Reading side-chain replacements in a minibinder against an AAA family ATPase

The target is an AAA family ATPase, possibly a single domain of it.

Target sequence: MVTVTPKFSLTECAEATQLDEGLLHDWVTAIERKRQAVLYGPPGTGKTFLARHLAQHLIGGGSGFVDIVQFHPAYTYEDFIQGIRPKRVEGGLDYPSVPGRFLEFCQKAQLCGEHRCVLIIDEINRANLSQVFGELMYLLEYRDEKVYLAGGEPFSIPKNVYIIGTMNTADRSIALVDHALRRRFAFLYLAPNYEGLRKYHQSTAYPADNLIRLLTQINDKIGDPHYQIGTSFFLRQQLRSEIKSIWQLEIEPYLEEFFFDQSDKLKTLRWDAVEGQLRS

Starting binder sequence: MSIKEKSKILADKLIEALEGINNLSDEEFEERKKYIKEKFPEVLDVKKDDKQVFIKYKIDDDEGLISATYEGKNIVEVRASSKEAYFKVKLKN

Predicted starting complex, target first:
Amino acid sequence: MVTVTPKFSLTECAEATQLDEGLLHDWVTAIERKRQAVLYGPPGTGKTFLARHLAQHLIGGGSGFVDIVQFHPAYTYEDFIQGIRPKRVEGGLDYPSVPGRFLEFCQKAQLCGEHRCVLIIDEINRANLSQVFGELMYLLEYRDEKVYLAGGEPFSIPKNVYIIGTMNTADRSIALVDHALRRRFAFLYLAPNYEGLRKYHQSTAYPADNLIRLLTQINDKIGDPHYQIGTSFFLRQQLRSEIKSIWQLEIEPYLEEFFFDQSDKLKTLRWDAVEGQLRS
Amino acid sequence: MSIKEKSKILADKLIEALEGINNLSDEEFEERKKYIKEKFPEVLDVKKDDKQVFIKYKIDDDEGLISATYEGKNIVEVRASSKEAYFKVKLKN
């Protein structure tokens, strides 16, 4: 018996993400054509949230699935593709080849026939992609080709496999965007979503309009869209009790990094300087 | 000599020719690609990225892919994969 995932329309996706349906249609078309895409933009814009919703739309009505991995600087080729892991057996140690997360994902996706399967790679730019992907980099450009893995087994990326990465542009200089990613992935930009913030807090009774004005002013001072502050930091049910902590421990450290050596500007952005603006 | 041994010898010999190739202009890369294909008959094609170079090769009836991974212009790892050969050579600092 095959389990079918409920359909999830682009209209439903637009409502959940507060993004324009026409834009989402264009993005889905790009993902369908390219088979892999990166959602990128400044921190706090809901990139992973959108990736999950786009993935749900892509697999809806079929028997495929969504999986997610998070990259980090210590992530390895053996974690992602395959590795040799010592295994205790009678007579000592054996050294079997063990599939990594991507190979496992592809093996499962092959069992789904034509039904789409989506792998979300969260924070894709935090790992050394050339080392982690290895020969996968070649296959991502040449999807119809094959390579050989350990043991002489041929491998190609299944036709029903789609990849959605997320990338925080403020964590890396935009000048260092990997050319390998640019050739292989469609790039889809997310900006701060103030209306989504307002709508979220209609049900929490937090007075979001003052926060939106403050964030707009800060983002105007930042200027560069890749370094602006998104609104997802403030999508909290108990924002009234949490906002001081969020500001001091998450927003201020980011602003200190961006406005390095601009102490006069930073002084106006500390919690004690902005707290009064956020009241009622 | 086995295909695996021939593949390892090819990968080792390619290292010098691949130094810095990832930082070449498109025109310089095409000249280096021609040089590699002339010097190494086993090489069918060479493609480059920022941080990797891929070499399609054939030894006897075994087709494979050699990938060189770079940090800056220095090769830090070379992998080879084919039906008969699957190995890596890790190049230290």

Nothing here was measured; every structure and every effect on binding is a computer prediction.

Round 1 made the replacement D50E in the binder, and predicted binding was essentially unchanged. The loop residue D50 had rested against the target's H179, hydrogen bonding to it and to its backbone, while lying near the like charge of the target's D178. The longer glutamate kept the packing but gave up both the hydrogen bonding and the close approach to D178. Loss and relief may have roughly cancelled. The starting design remained the incumbent.

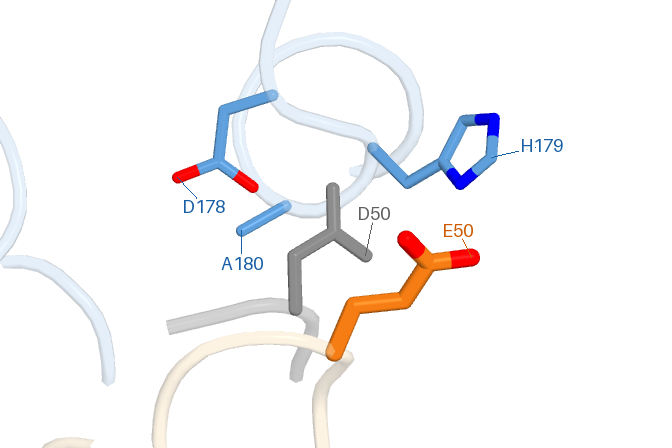
D50E beside target D178, H179 and A180, with the old side chain in gray, the new one in orange and target residues in blue. Only one of the repeated predictions is pictured each time, with dashes for its possible hydrogen bonds; the description keeps to bonds found in a majority of the models.

Round 2 tried L65V, and the modelled interface deteriorated sharply. L65, on the binder's third strand, had leaned against the ring of Y138 on a target helix. With valine there, the binder could not be placed reliably, so there were no new contacts to inspect. Valine is shorter and branches right next to the backbone, and it probably could not reach the ring as leucine did. The replacement was dropped.

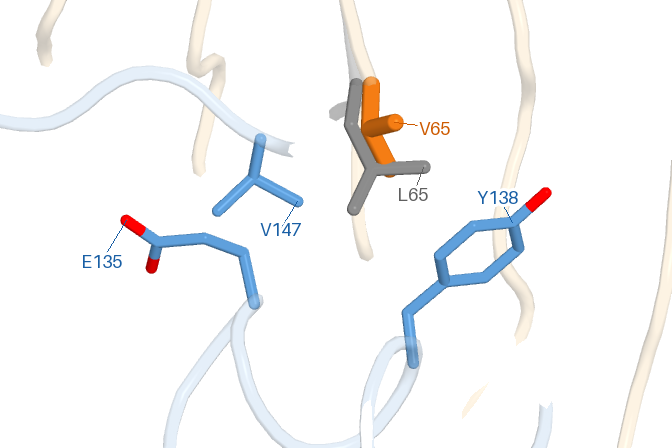
L65V with target E135, Y138 and V147.

Round 3 combined F54H and E71K, a pair strongly disfavored by the calculation. F54, on the binder's second strand, had lain against the target's M137 and Y138, whereas E71 on the third strand only grazed the target's Q131. No dependable binding position emerged. Putting a smaller, polar ring on a hydrophobic patch is the more obvious suspect, but the charge reversal at 71 was never separated from it. Neither was kept.

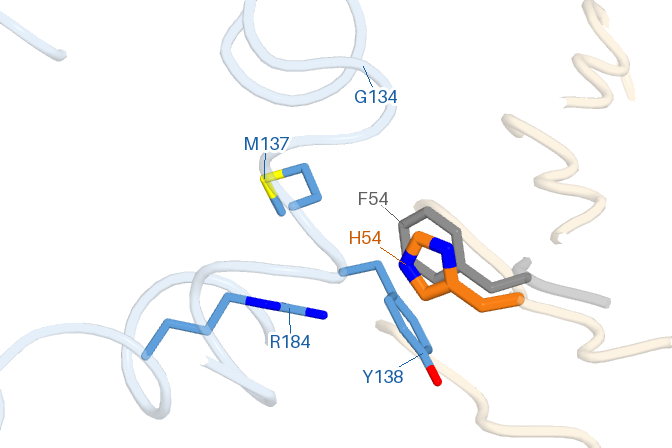
F54H with target G134, M137, Y138 and R184.

In round 4, L65I made the modelled interaction weaker. Isoleucine still touched the target's Y138, but elsewhere the salt bridge from binder K88 to target E78 disappeared. Isoleucine matches leucine in size while sharing valine's early branch, which suggests that shape matters here as well as hydrophobicity. Leucine stayed.

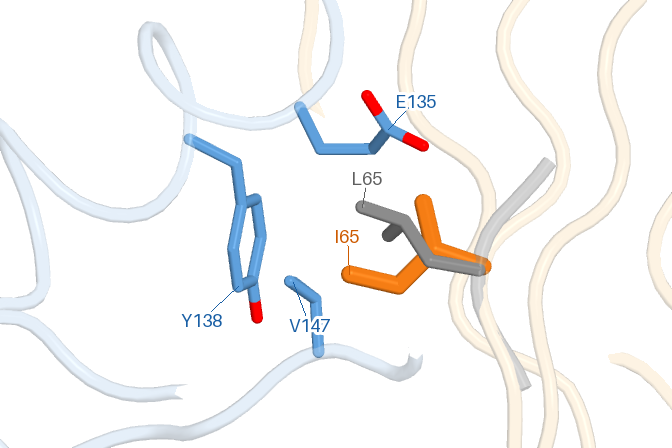
L65I with target E135, Y138 and V147.

Round 5 paired K51Q with L65V, and predicted binding was greatly reduced. The binder's loop residue K51 had only brushed the target's S130 and D178, while L65 had sat against Y138. The variant found no convincing placement. Since L65V had done the same alone, this said little about glutamine at 51, and the incumbent stood.

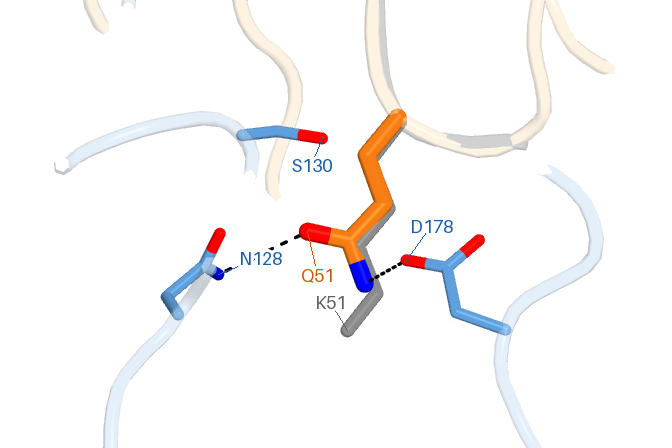
K51Q with target N128, S130 and D178.

With D50Y and S81I in round 6, the modelled interface deteriorated badly. Binder D50 had been hydrogen bonded to target H179, and S81, on the fourth strand, had been just within reach of target E135 and Y148. The resulting arrangement was too uncertain to read. Each replacement put a bulkier, more hydrophobic group in place of a small polar one, so crowding at either site is plausible. Both were discarded.

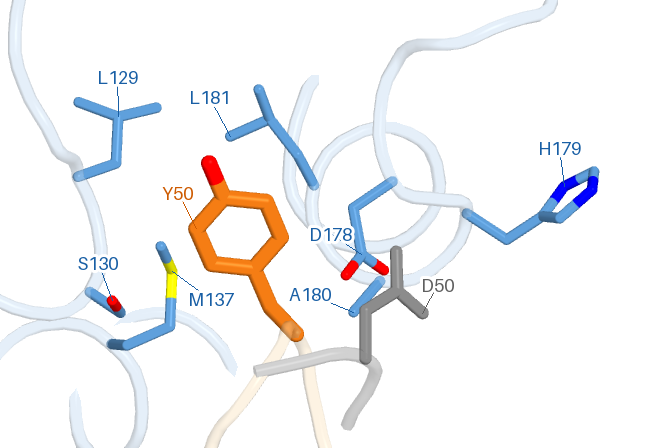
D50Y with target residues including S130, M137, D178, H179 and A180.

Round 7 introduced K88E, and the modelled interaction got stronger. K88, on the binder's fifth strand, had formed a salt bridge with the target's E78, and glutamate left two negative charges close together instead. That local change does not explain a gain. However, binder R79 picked up a salt bridge with target E135, so a small rearrangement may have more than paid for the loss. The K88E design became the incumbent.

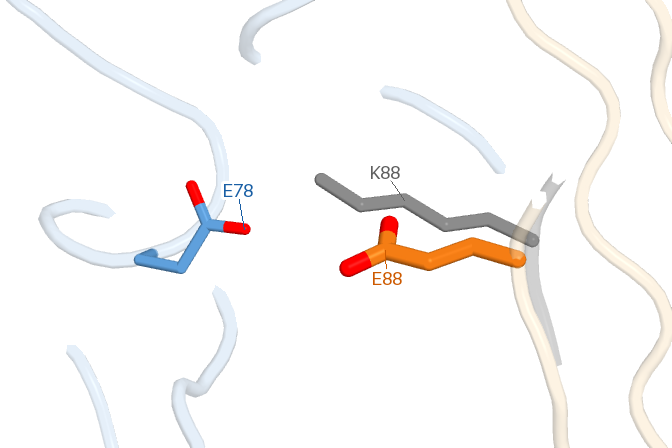
K88E with target E78.

Round 8 tested R79S on that background, and the calculation disfavored it heavily. From the binder's fourth strand, the arginine had lain against the target's Y77 and paired with E135. With serine, the binder had no well-defined position on the target. Arginine offers both a long surface for an aromatic ring and a positive tip, and serine presumably failed to stand in for either. R79 was retained.

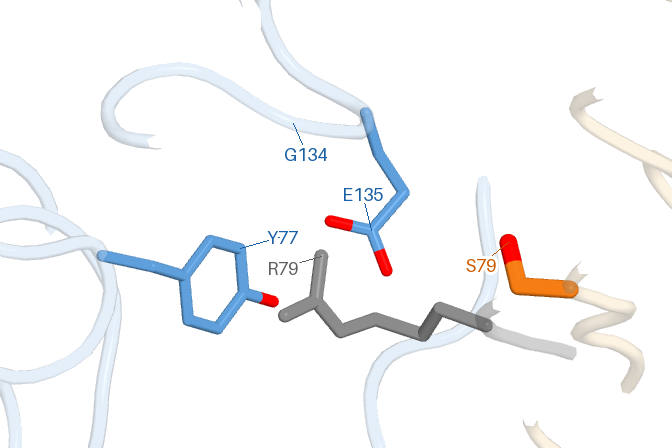
R79S with target Y77, G134 and E135.

Predicted binding was reduced in round 9 by K83M. In a binder loop, K83 had rested on the target's Y148, and methionine did the same, so the contacts do not account for the decline. A charged tip may simply suit this spot better, being favorable next to both water and an aromatic ring. The incumbent kept its lysine.

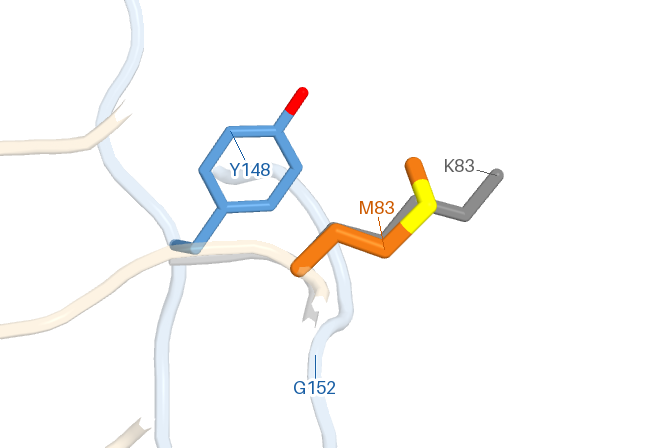
K83M with target Y148 and G152.

Round 10 brought I66F, and the modelled interface improved. Neither residue at this third-strand position made a consistent contact with the target, leaving no direct explanation. Side chains alternate sides along a strand, so 66 should point away from the face bearing L65, and the larger ring may have helped to support the sheet from behind. I66F was carried forward with K88E.

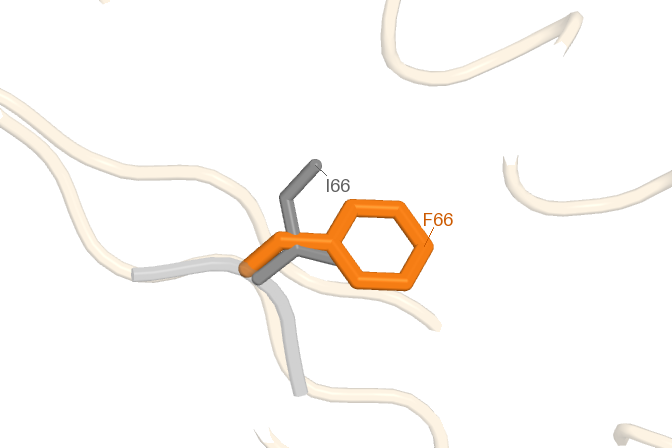
I66F, with no target residue near enough to be drawn.

In round 11, N23V and S67Y together were favored by the calculation. Binder position 23, in a loop, had no lasting target contact before or after. On the third strand, S67 had hardly reached the target's E135, whereas tyrosine settled against both G134 and E135. Meanwhile binder D49 lost its close approach to the like-charged target E141, and binder Q52 lost its hydrogen bond to the G134 backbone and its packing against M137. Glycine leaves room on a helix surface for a flat ring, making Y67 the likelier contributor, though it was not tested alone. Both replacements joined the incumbent.

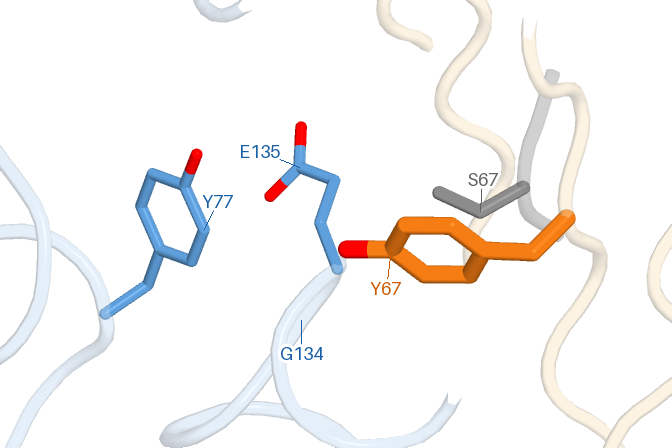
S67Y with target Y77, G134 and E135.

Round 12 applied K51D and L65F, and the modelled interaction became weaker. In the incumbent, binder K51 now formed a salt bridge with target D178; aspartate gave that up for a hydrogen bond to target S130. Phenylalanine touched the same target residues that L65 by then did: E135, Y138 and V147. Elsewhere, binder K56 slipped off Y138 and binder D49 was again close to target E141, although Q52 regained target M137 and R79 paired with target E78. Either the lost charge pair or a ring displacing K56 could have been responsible. The pair was not adopted.

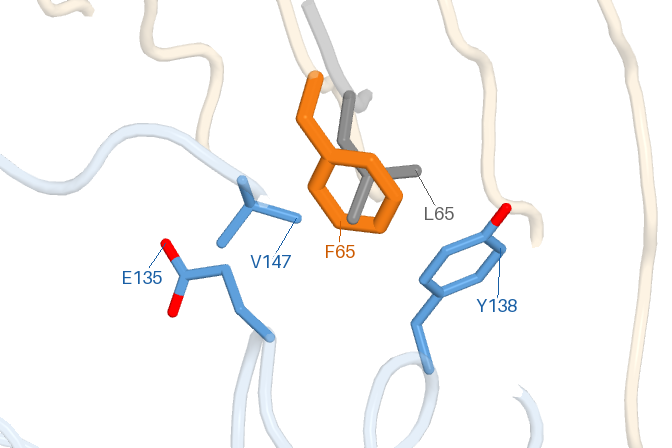
L65F with target E135, Y138 and V147.

Y86E, in round 13, greatly reduced predicted binding. Y86 on the binder's fifth strand had covered A150 in a target loop. Glutamate still touched it, and binder E88 was no longer close to target E78, so the contacts alone hardly explain so large a drop. A carboxylate is probably a poor substitute for a broad ring over a small nonpolar side chain. Tyrosine remained.

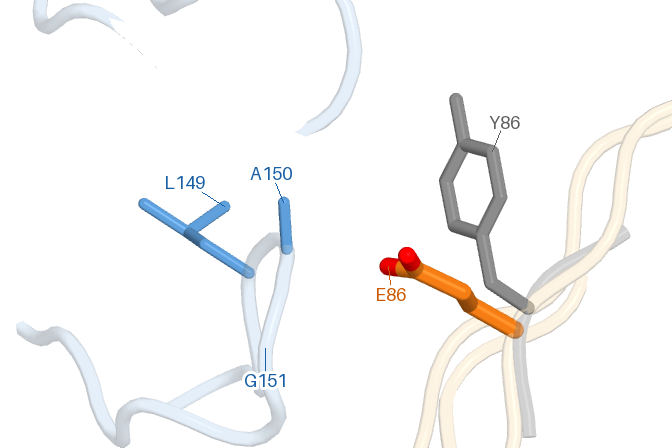
Y86E with target L149, A150 and G151.

Round 14 combined D49A with R79H, and the modelled interface deteriorated markedly. The binder's loop residue D49 had sat against the target's A180 and formed a salt bridge with R184, while alanine only skimmed them. Binder R79 had been lying on target Y77; histidine lost that contact and just grazed E135. Two footholds went at once, so the blame could not be divided, and neither replacement was kept.

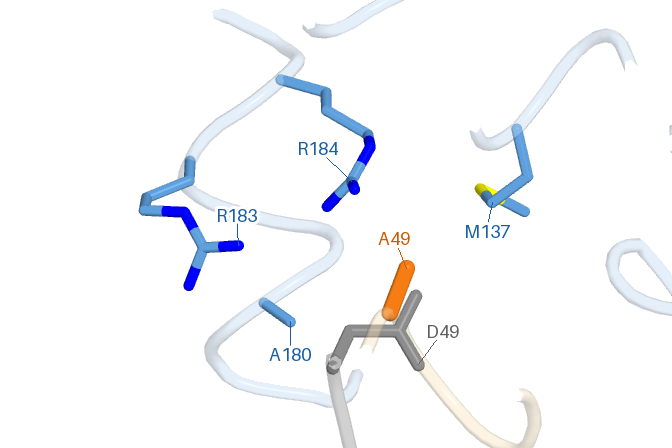
D49A with target M137, A180, R183 and R184.

The best design overall was the incumbent from round 11, carrying N23V, I66F, S67Y and K88E. Its predicted binding was greatly improved over the start, and its interface was modelled with confidence.

Final binder sequence: MSIKEKSKILADKLIEALEGINVLSDEEFEERKKYIKEKFPEVLDVKKDDKQVFIKYKIDDDEGLFYATYEGKNIVEVRASSKEAYFEVKLKN

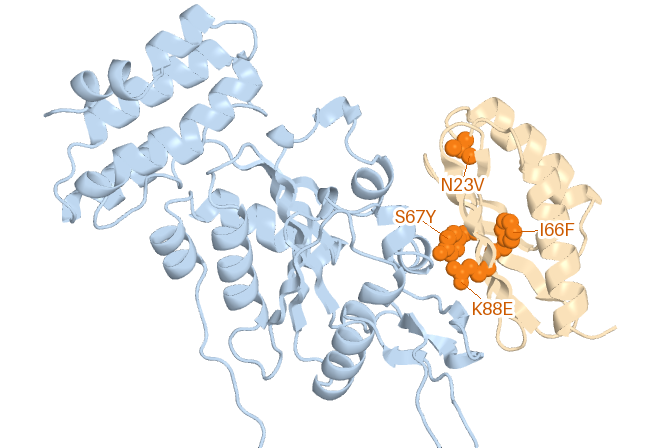
The final complex, with the target in pale blue, the binder in pale orange and side chains that differ from the start as orange spheres.

Taken together, the predictions favored a binder sheet presenting hydrophobic side chains to the target's helical stretch from G134 to Y138. Binder F54 covered M137 and Y138, L65 met E135, Y138 and V147, and Y67 lay over G134 and E135. Leucine was preferred at 65, where both beta-branched alternatives lost ground by themselves; the evidence for F54 and Y67 came only from paired replacements. Around this center, the calculation favored a long arginine at binder 79 against target Y77, lysine at 83 against Y148, and an aromatic ring at 86 over A150. It also preferred phenylalanine at 66, away from the interface, and glutamate at 88 despite the nearby target E78.

The modelled rim was polar. Binder D49 paired with target R184, K51 with D178 and K56 with E145, while binder 50 accepted either acidic residue beside target H179. Further hydrogen bonds ran from binder K47 to target Y142, from the K48 backbone to R183, and from Q52 and S81 to the target backbone at S130 and Y148, though most of these were never probed alone. The predictions argued most clearly against shrinking binder 65 or 79 and against an acid at 86, and more tentatively against a polar ring at 54, added bulk at 50 or 81, and removing the charge pairs at 49 and 51.